This document concerns a nanobody against elongation factor 1-beta from the TACK group; the target sequence may be a single domain of the protein. Residues are numbered sequentially along each chain, not by an antibody scheme.

Target sequence: MGKVLVLVRLLPEDVETTPETLLERVKEKLPEIYEVLRHQAEPIAFGLQALRMIIAMPEEYIGGTNELEEILSQVQGVSQVDVLNVSRAL

Starting nanobody: QVQLQESGGGLEQPGGSLRLSCATSGVASSPLNMGWYRQAPGKQRELVATFIDDLDPVYADFVEGRFTISRDNAKNTVYLQMNGLRPEDTAVYYCHALAQGRGSSTPGDYWGQGTQVTVSS

A model of the two together, with the target as the first chain:
């Protein structure tokens, strides 16, 4: 049990920012201690699609999900970061 | 209050199959996450497969397409179909749920007691 599973949702700034684009930018910016296990697009409205991701991170990592949220909020094209659930299953 | 009850473990030959089940009781609503983890002697517990919310399930790399997780939300039950079993799959398999118990205001992590899977040579 050294890892935490976090479900996050990224809302894009506009309809031109796709989940695929967001994912590419996330992978470029996300430190290696965070591992994206799964991702899935979520339709919102009027062509806008959110990116949902399951991310594994170390349980003992200082900063917890706050640091993850800060990193994700700085990704170009992200308007909002939601942490939807957190599980200490690992 | 929340309880997970596992079944389906046992002894198999290499290449064989087993199906694990895990029923959850004592929950206020369907569990948010449900899945399977395993622990071999002298090793840390590791993810096998899990559902997280309504996303498609996550599988560990070592599964290599051999195992399939499924669930019946009406019964709050998760299953693991294990095919192509190998001796290295020998471990205690634990059911896990992220769930809100009756009378609780927040979800918690709950574990079953484990079911032994042994794959002989």

Every structure and every ranking described here comes from computation; nothing was measured in the laboratory.

## Step 1: L32F + N33V + I52D

Three mutations are made in the starting design: L32F and N33V in CDR1, and I52D in CDR2. The variant ranks far lower, so the starting design stays the best so far. In that design, Leu32 only grazes the target's Asn85, Asn33 hydrogen-bonds to Asn85, and Ile52 sits against the target's Leu5, Leu7 and Ile54. With the three mutations together, the model no longer gives a pose that can be trusted. One likely contributor is I52D, which would set a negative charge against a greasy patch, but the mutations were not separated and the blame cannot be divided.

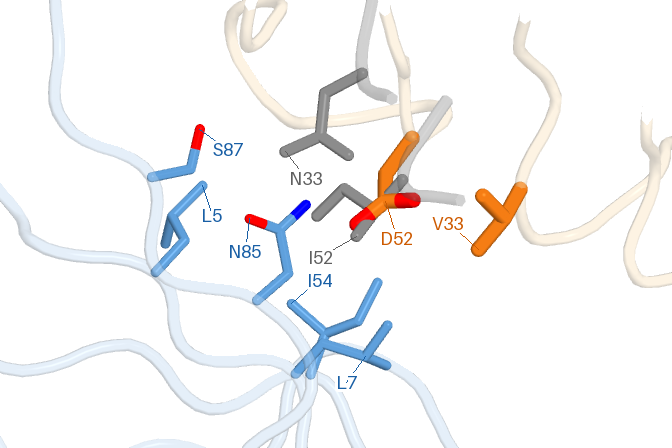
The I52D and N33V mutations beside the target's Leu5, Leu7, Ile54, Asn85 and Ser87, with old side chains in gray, new ones in orange and target residues in blue. Only one of the repeated predictions is pictured each time, with dashes for its possible hydrogen bonds; the text follows the consensus of the predictions, so the two can differ.

## Step 2: D56T

In CDR2, D56T replaces an acid with a small, neutral, polar residue. It ranks far lower than the best design so far, which is still the starting one. There, Asp56 forms a salt bridge with the target's Arg38 and packs against it, while its backbone hydrogen-bonds to Arg38 and Gln40. The threonine variant has no reliable predicted pose, so its own contacts cannot be read. Threonine carries no charge to pair with Arg38, which may be part of the cost.

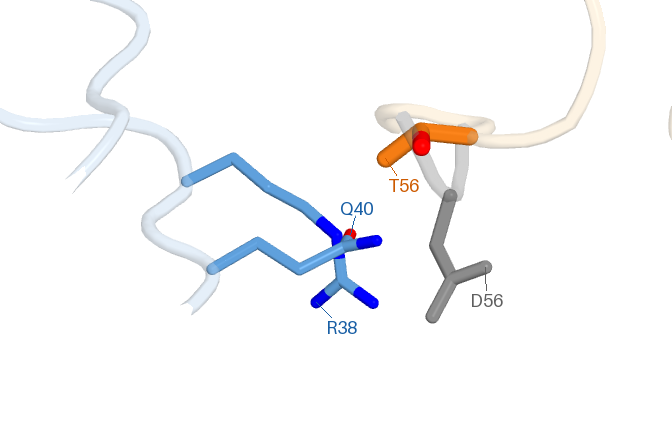
The D56T mutation, with the variant laid onto the earlier design's pose, near the target's Arg38 and Gln40.

## Step 3: L98K

L98K, in CDR3, exchanges a greasy side chain for a long, positively charged one. This variant ranks higher and becomes the best design so far. Leu98 had only packed on the target's Asn85; Lys98 hydrogen-bonds to Asn85 and to the backbone of Val86. A polar side chain plausibly suits this polar spot better.

Contacts elsewhere change too. Asn33 gains a hydrogen bond to Ser87, the Tyr37 side chain gains one to the backbone of Arg88, and the backbones of Leu47 and the target's Ala89 pair. In exchange, Asp56 loses its salt bridge and packing with Arg38, as well as its backbone hydrogen bond to Gln40. That salt bridge is therefore not indispensable, which leaves the result at position 56 in step 2 only partly explained.

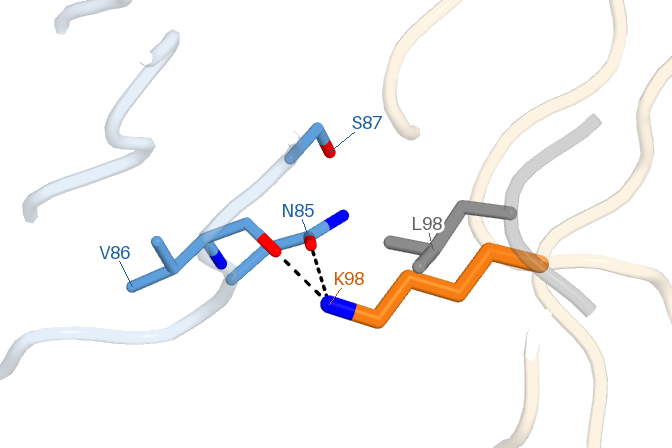
The L98K mutation beside the target's Asn85, Val86 and Ser87.

## Step 4: D53G

The next mutation, D53G in CDR2, is made in the design carrying Lys98. The result ranks far lower, and Asp53 is kept. Asp53 packs on the target's Leu7 and forms a salt bridge with Arg52. Glycine has no side chain with which to do either, and the modelled complex loses its dependable pose. The missing negative charge opposite Arg52 is a reasonable explanation, though neighboring Asp54 also pairs with that arginine.

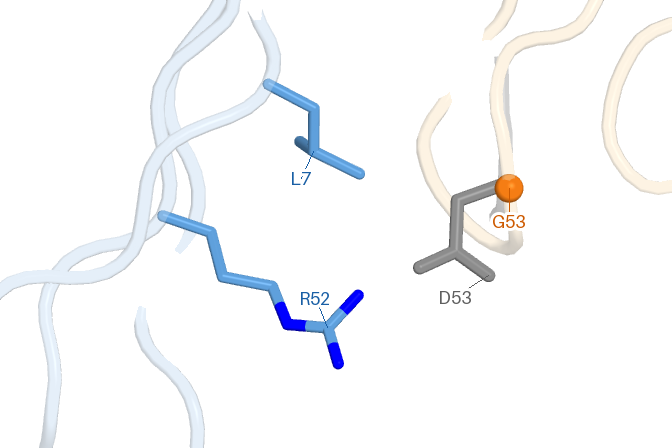
The D53G mutation beside the target's Leu7 and Arg52.

## Step 5: L55M

Here one nonpolar residue of CDR2 replaces another: L55M. The variant ranks higher than the best design so far and takes its place, now carrying both Lys98 and Met55. Leu55 already packs on the target's Leu7, Arg38, His39, Gln40, Arg52 and Ile54. Met55 keeps all of these and adds Met53, while Ile52 nearby picks up packing on Asn85. Methionine's longer, flexible nonpolar side chain probably lets it cover a little more of this surface.

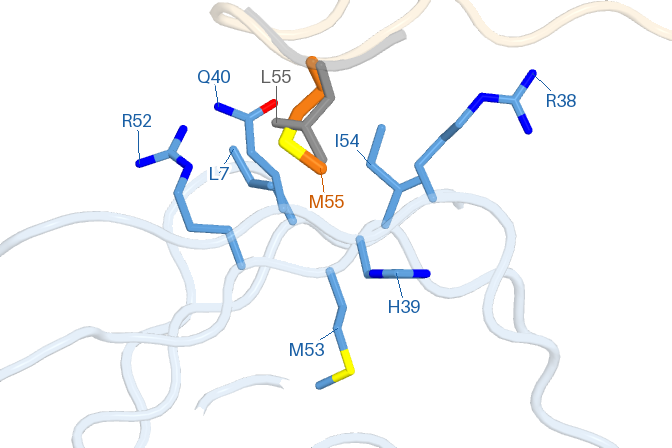
The L55M mutation among the target's Leu7, Arg38, His39, Gln40, Arg52, Met53 and Ile54.

## Step 6: Q100R

Q100R adds a positive charge in CDR3. It ranks about level with the best design so far, and the mutation is not carried forward. Neither Gln100 nor Arg100 makes a lasting contact with the target, so a near-neutral result is unsurprising: the side chain changes where the interface has little to notice.

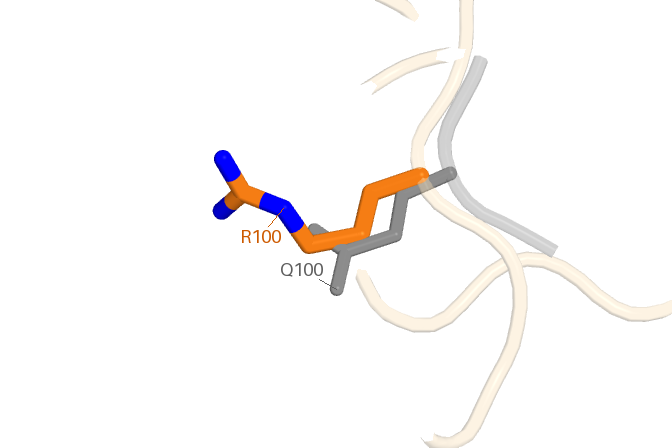
The Q100R mutation, with no target residue close enough to be drawn.

## Step 7: L32Q + M55L + S105P

This variant combines L32Q in CDR1, M55L in CDR2 and S105P in CDR3. It ranks far lower, leaving the design with Met55 and Lys98 as the best so far. Returning position 55 to leucine reduces its packing to the target's Leu7 and Ile54 alone. Gln32, like Leu32 before it, merely brushes Asn85, and position 105 has no steady contact either way. The whole pose also shifts, and Lys98 loses its hydrogen bond to Asn85. The shrunken packing at position 55 may matter most, but this combination alone cannot prove it.

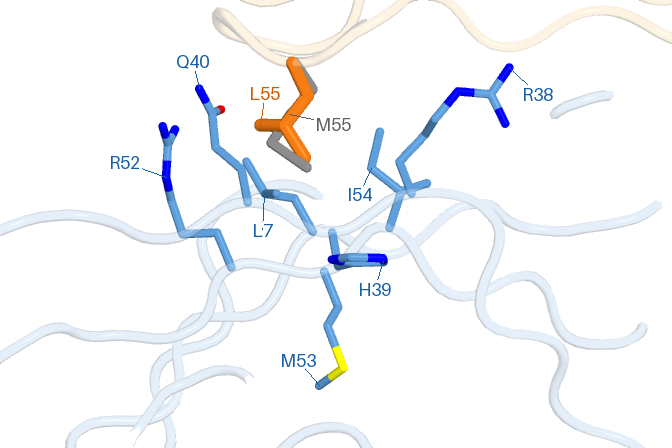
The M55L mutation among the target's Leu7, Arg38, His39, Gln40, Arg52, Met53 and Ile54.

## Step 8: M55E

Position 55 is changed again, this time by itself, with M55E. The variant ranks far lower, and Met55 remains. Methionine lies across a surface that includes the target's Leu7, Met53 and Ile54. Glutamate brings a negative charge to that spot, and no credible pose is predicted. Although Arg38 and Arg52 are close by, the likeliest reading is that a charged group is poorly suited to the nonpolar part of this contact.

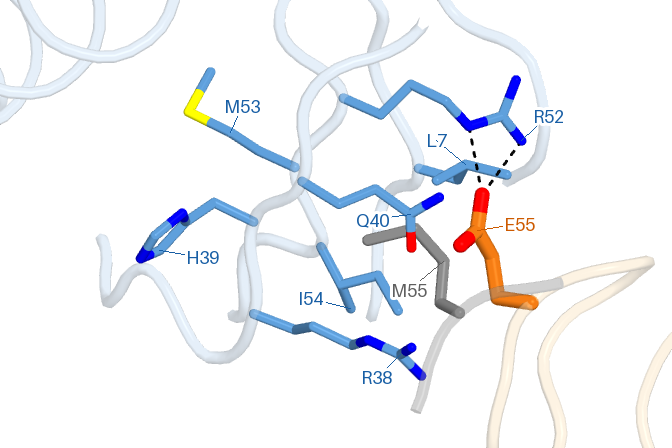
The M55E mutation among the target's Leu7, Arg38, His39, Gln40, Arg52, Met53 and Ile54.

## Step 9: L32Q + Q100R + S105P

L32Q in CDR1 is combined with Q100R and S105P, both in CDR3, while Met55 is left in place. The combination ranks higher, so all three mutations join Met55 and Lys98 in the best design so far. Where Leu32 scarcely met the target, Gln32 packs on Asn85, hydrogen-bonds to it, and forms another hydrogen bond to the backbone of Leu84. Positions 100 and 105 still have no steady contact, and Lys98 gives up its hydrogen bond to Asn85.

The new polar contacts of Gln32 are the most visible candidate for the gain. Even so, neither L32Q nor S105P was tried alone, so the credit stays shared.

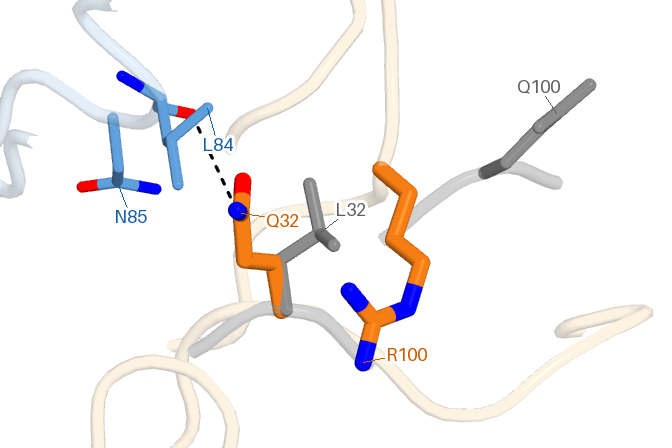
The L32Q and Q100R mutations, with the target's Leu84 and Asn85.

## Step 10: V58T

V58T makes a CDR2 position more polar at similar size. It ranks lower than the best design so far, which keeps Val58. The valine packs on the target's Leu5 and Ile54; the threonine packs on Leu37 and Arg38 instead. Farther away, Tyr37 gains packing on Ala89 and Asp53 gains contacts with Asn85, but Gln32 loses its contacts with Leu84 and Asn85. Valine's fully nonpolar side chain is probably the better partner for Leu5 and Ile54.

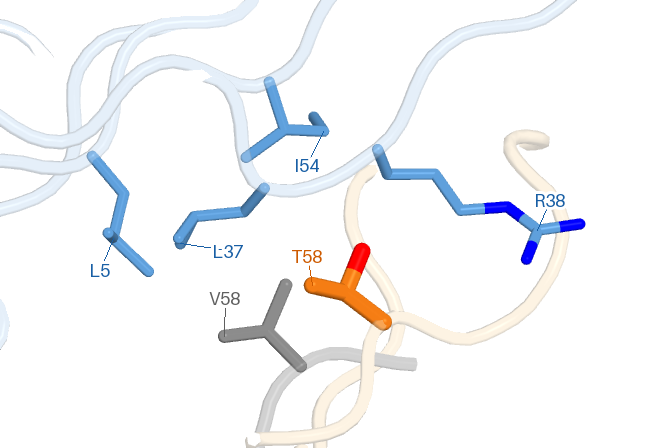
The V58T mutation beside the target's Leu5, Leu37, Arg38 and Ile54.

## Step 11: M55Q

M55Q keeps a long side chain in CDR2 but makes it polar and uncharged. The outcome is a far lower rank, and Met55 stays. The broad packing of methionine over Leu7, Met53, Ile54 and their neighbors is not replaced by anything readable, because the model settles on no trustworthy pose. Since glutamine is neutral, charge cannot be the whole problem at this position; polarity itself seems unwelcome.

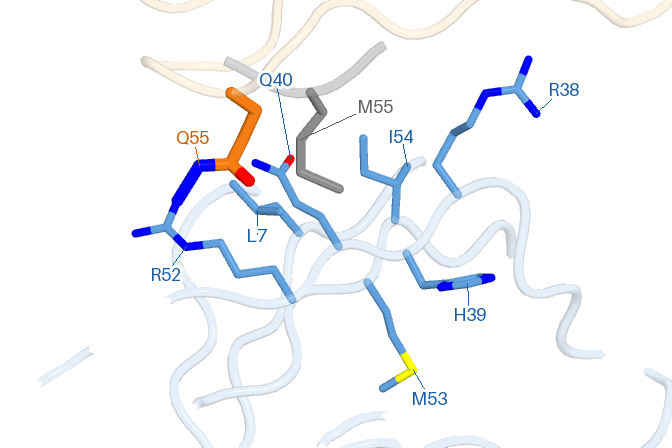
The M55Q mutation among the target's Leu7, Arg38, His39, Gln40, Arg52, Met53 and Ile54.

## Step 12: D54H

With D54H, an acid in CDR2 gives way to an aromatic ring. The variant ranks lower, so Asp54 is retained. Asp54 forms a salt bridge with the target's Arg52, whereas His54 only packs against that arginine. Tyr37 gains packing on Leu90, but Gln32 again loses its contacts with Leu84 and Asn85. Giving up a negative charge that faces Arg52 is the plainest explanation.

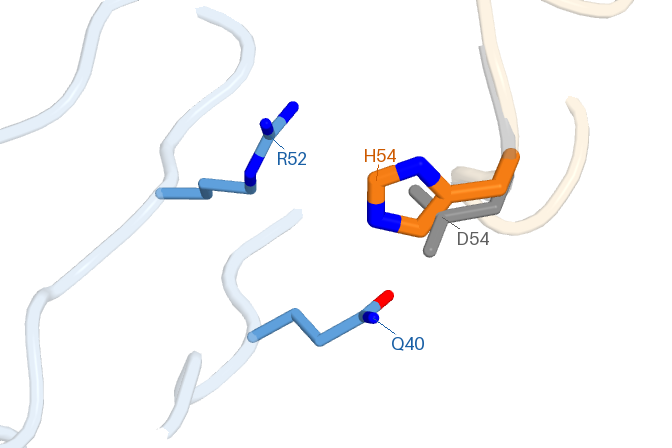
The D54H mutation beside the target's Gln40 and Arg52.

## Step 13: P57Y

P57Y puts a large aromatic residue in place of a compact proline in CDR2. It ranks far lower than the best design so far, and Pro57 is kept. The proline's contribution comes from its backbone, which hydrogen-bonds to the target's Arg38. With tyrosine, no convincing pose emerges. The added bulk may be hard to fit here, although the contacts cannot show how.

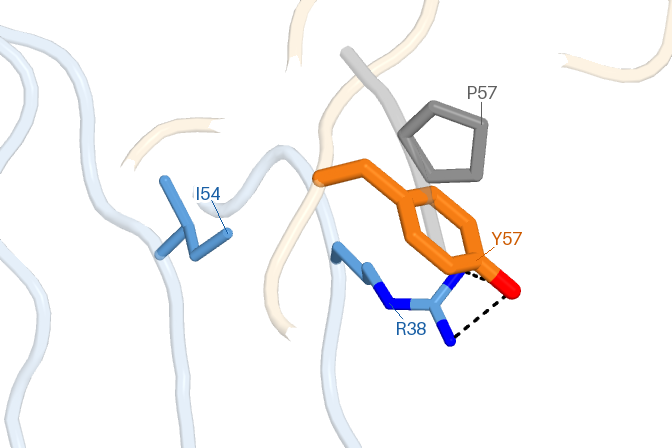
The P57Y mutation beside the target's Arg38 and Ile54.

## Step 14: I52Y + D56E + K98I

Two CDR2 mutations, I52Y and D56E, are joined by K98I in CDR3. Together they rank far lower, and none is adopted. In the best design so far, Ile52 packs on the target's Leu5, Leu7, Ile54 and Asn85. Asp56 lies only at the edge of Arg38 and Ile54, and Lys98 has similarly light contact with Asn85, Val86 and Ser87. The variant yields no dependable pose. Tyrosine's larger, more polar side chain could disturb the nonpolar contacts of Ile52, but the three effects cannot be told apart.

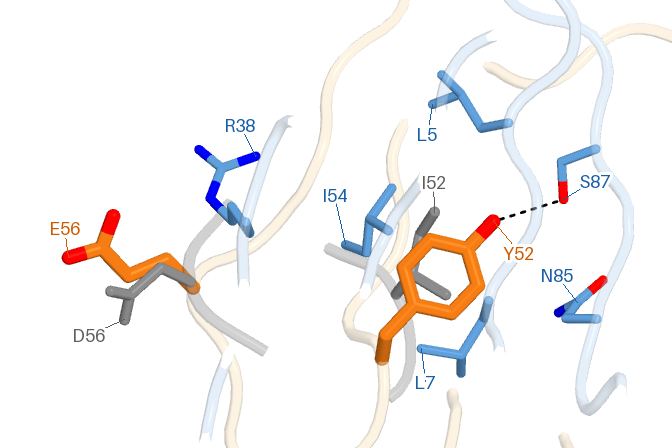
The I52Y and D56E mutations, with the target's Leu5, Leu7, Arg38, Ile54, Asn85 and Ser87.

## Step 15: Q32H + D56R + P57W

This variant carries Q32H in CDR1 with D56R and P57W in CDR2. It ranks far lower, and the best design so far is unchanged. At stake are Gln32's contacts with Leu84 and Asn85, Asp56's light touch on Arg38 and Ile54, and the backbone hydrogen bond from Pro57 to Arg38. None can be traced in the variant, whose pose is not reliable. D56R would bring a positive charge near the target's Arg38, a probable source of repulsion, but its share of the loss is unknown.

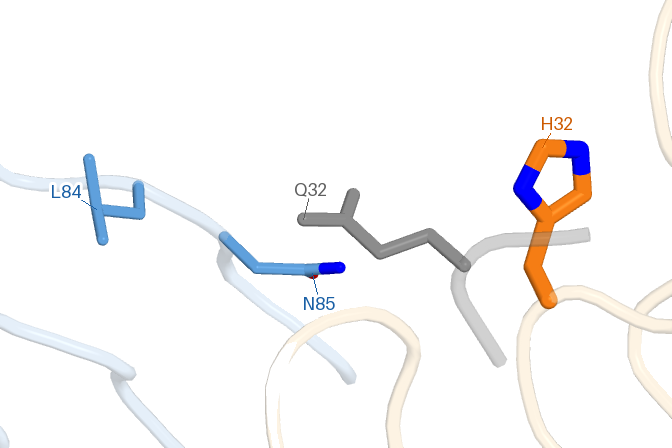
The Q32H mutation beside the target's Leu84 and Asn85.

## Step 16: D54P + P57Y + V58W

Three CDR2 mutations are made together: D54P, P57Y and V58W. The variant ranks far lower, and the best design so far stands. The mutations replace the Asp54 partner of Arg52, the Pro57 whose backbone bonds to Arg38, and the Val58 that packs on Leu5 and Ile54. Again the model offers no pose worth interpreting. P57Y ranked far lower by itself in step 13, so it may account for much of this result; the parts played by D54P and V58W remain open.

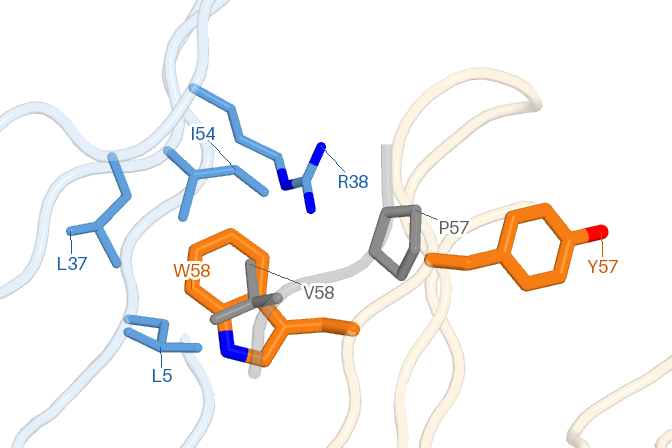
The V58W and P57Y mutations beside the target's Leu5, Leu37, Arg38 and Ile54.

## The best design

The best design overall is the one from step 9, carrying L32Q + L55M + L98K + Q100R + S105P. It ranks far higher than the starting nanobody, and its predicted interface is confident.

Final nanobody: QVQLQESGGGLEQPGGSLRLSCATSGVASSPQNMGWYRQAPGKQRELVATFIDDMDPVYADFVEGRFTISRDNAKNTVYLQMNGLRPEDTAVYYCHAKARGRGSPTPGDYWGQGTQVTVSS

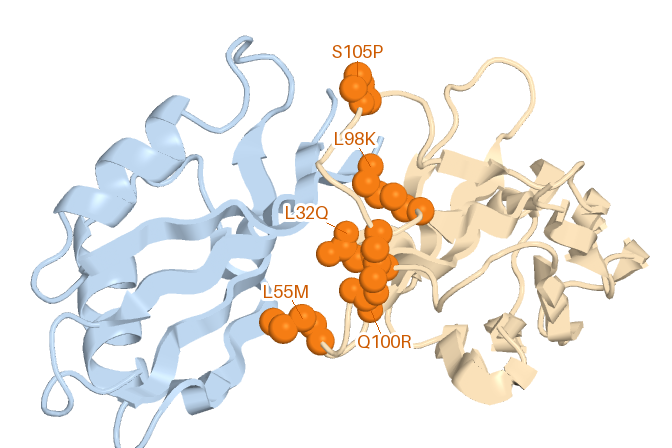
The whole final complex, with the target in pale blue, the binder in pale orange and the side chains that differ from the start as orange spheres.

## What this target wants from a binder

The predictions favor a CDR2 that combines nonpolar packing with negative charge. Position 55 is the clearest case: it wants a long, nonpolar side chain. Methionine outranks leucine, while glutamate and glutamine each fare far worse alone. Position 58 favors valine over threonine, and isoleucine at 52 fits the same nonpolar surface of Leu5, Leu7 and Ile54, though its replacements were tried only in combinations.

Acids at 53 and 54 suit the target's Arg52, and replacing either one ranks lower. Aspartate is also favored at 56, but its contacts in the final design are slight, so the reason is uncertain. Proline at 57 is best left alone, and bulky aromatics there are best avoided.

Around Asn85, polar side chains look useful. Lysine at 98 outranks leucine, even though its contacts loosen later. Glutamine at 32 and asparagine at 33 supply hydrogen bonds, but neither position was tested in isolation. Tyr37 and Leu47 reach the end of the strand at Arg88 and Ala89, and were never varied. Positions 100 and 105 make no steady contact, so they offer little direct guidance.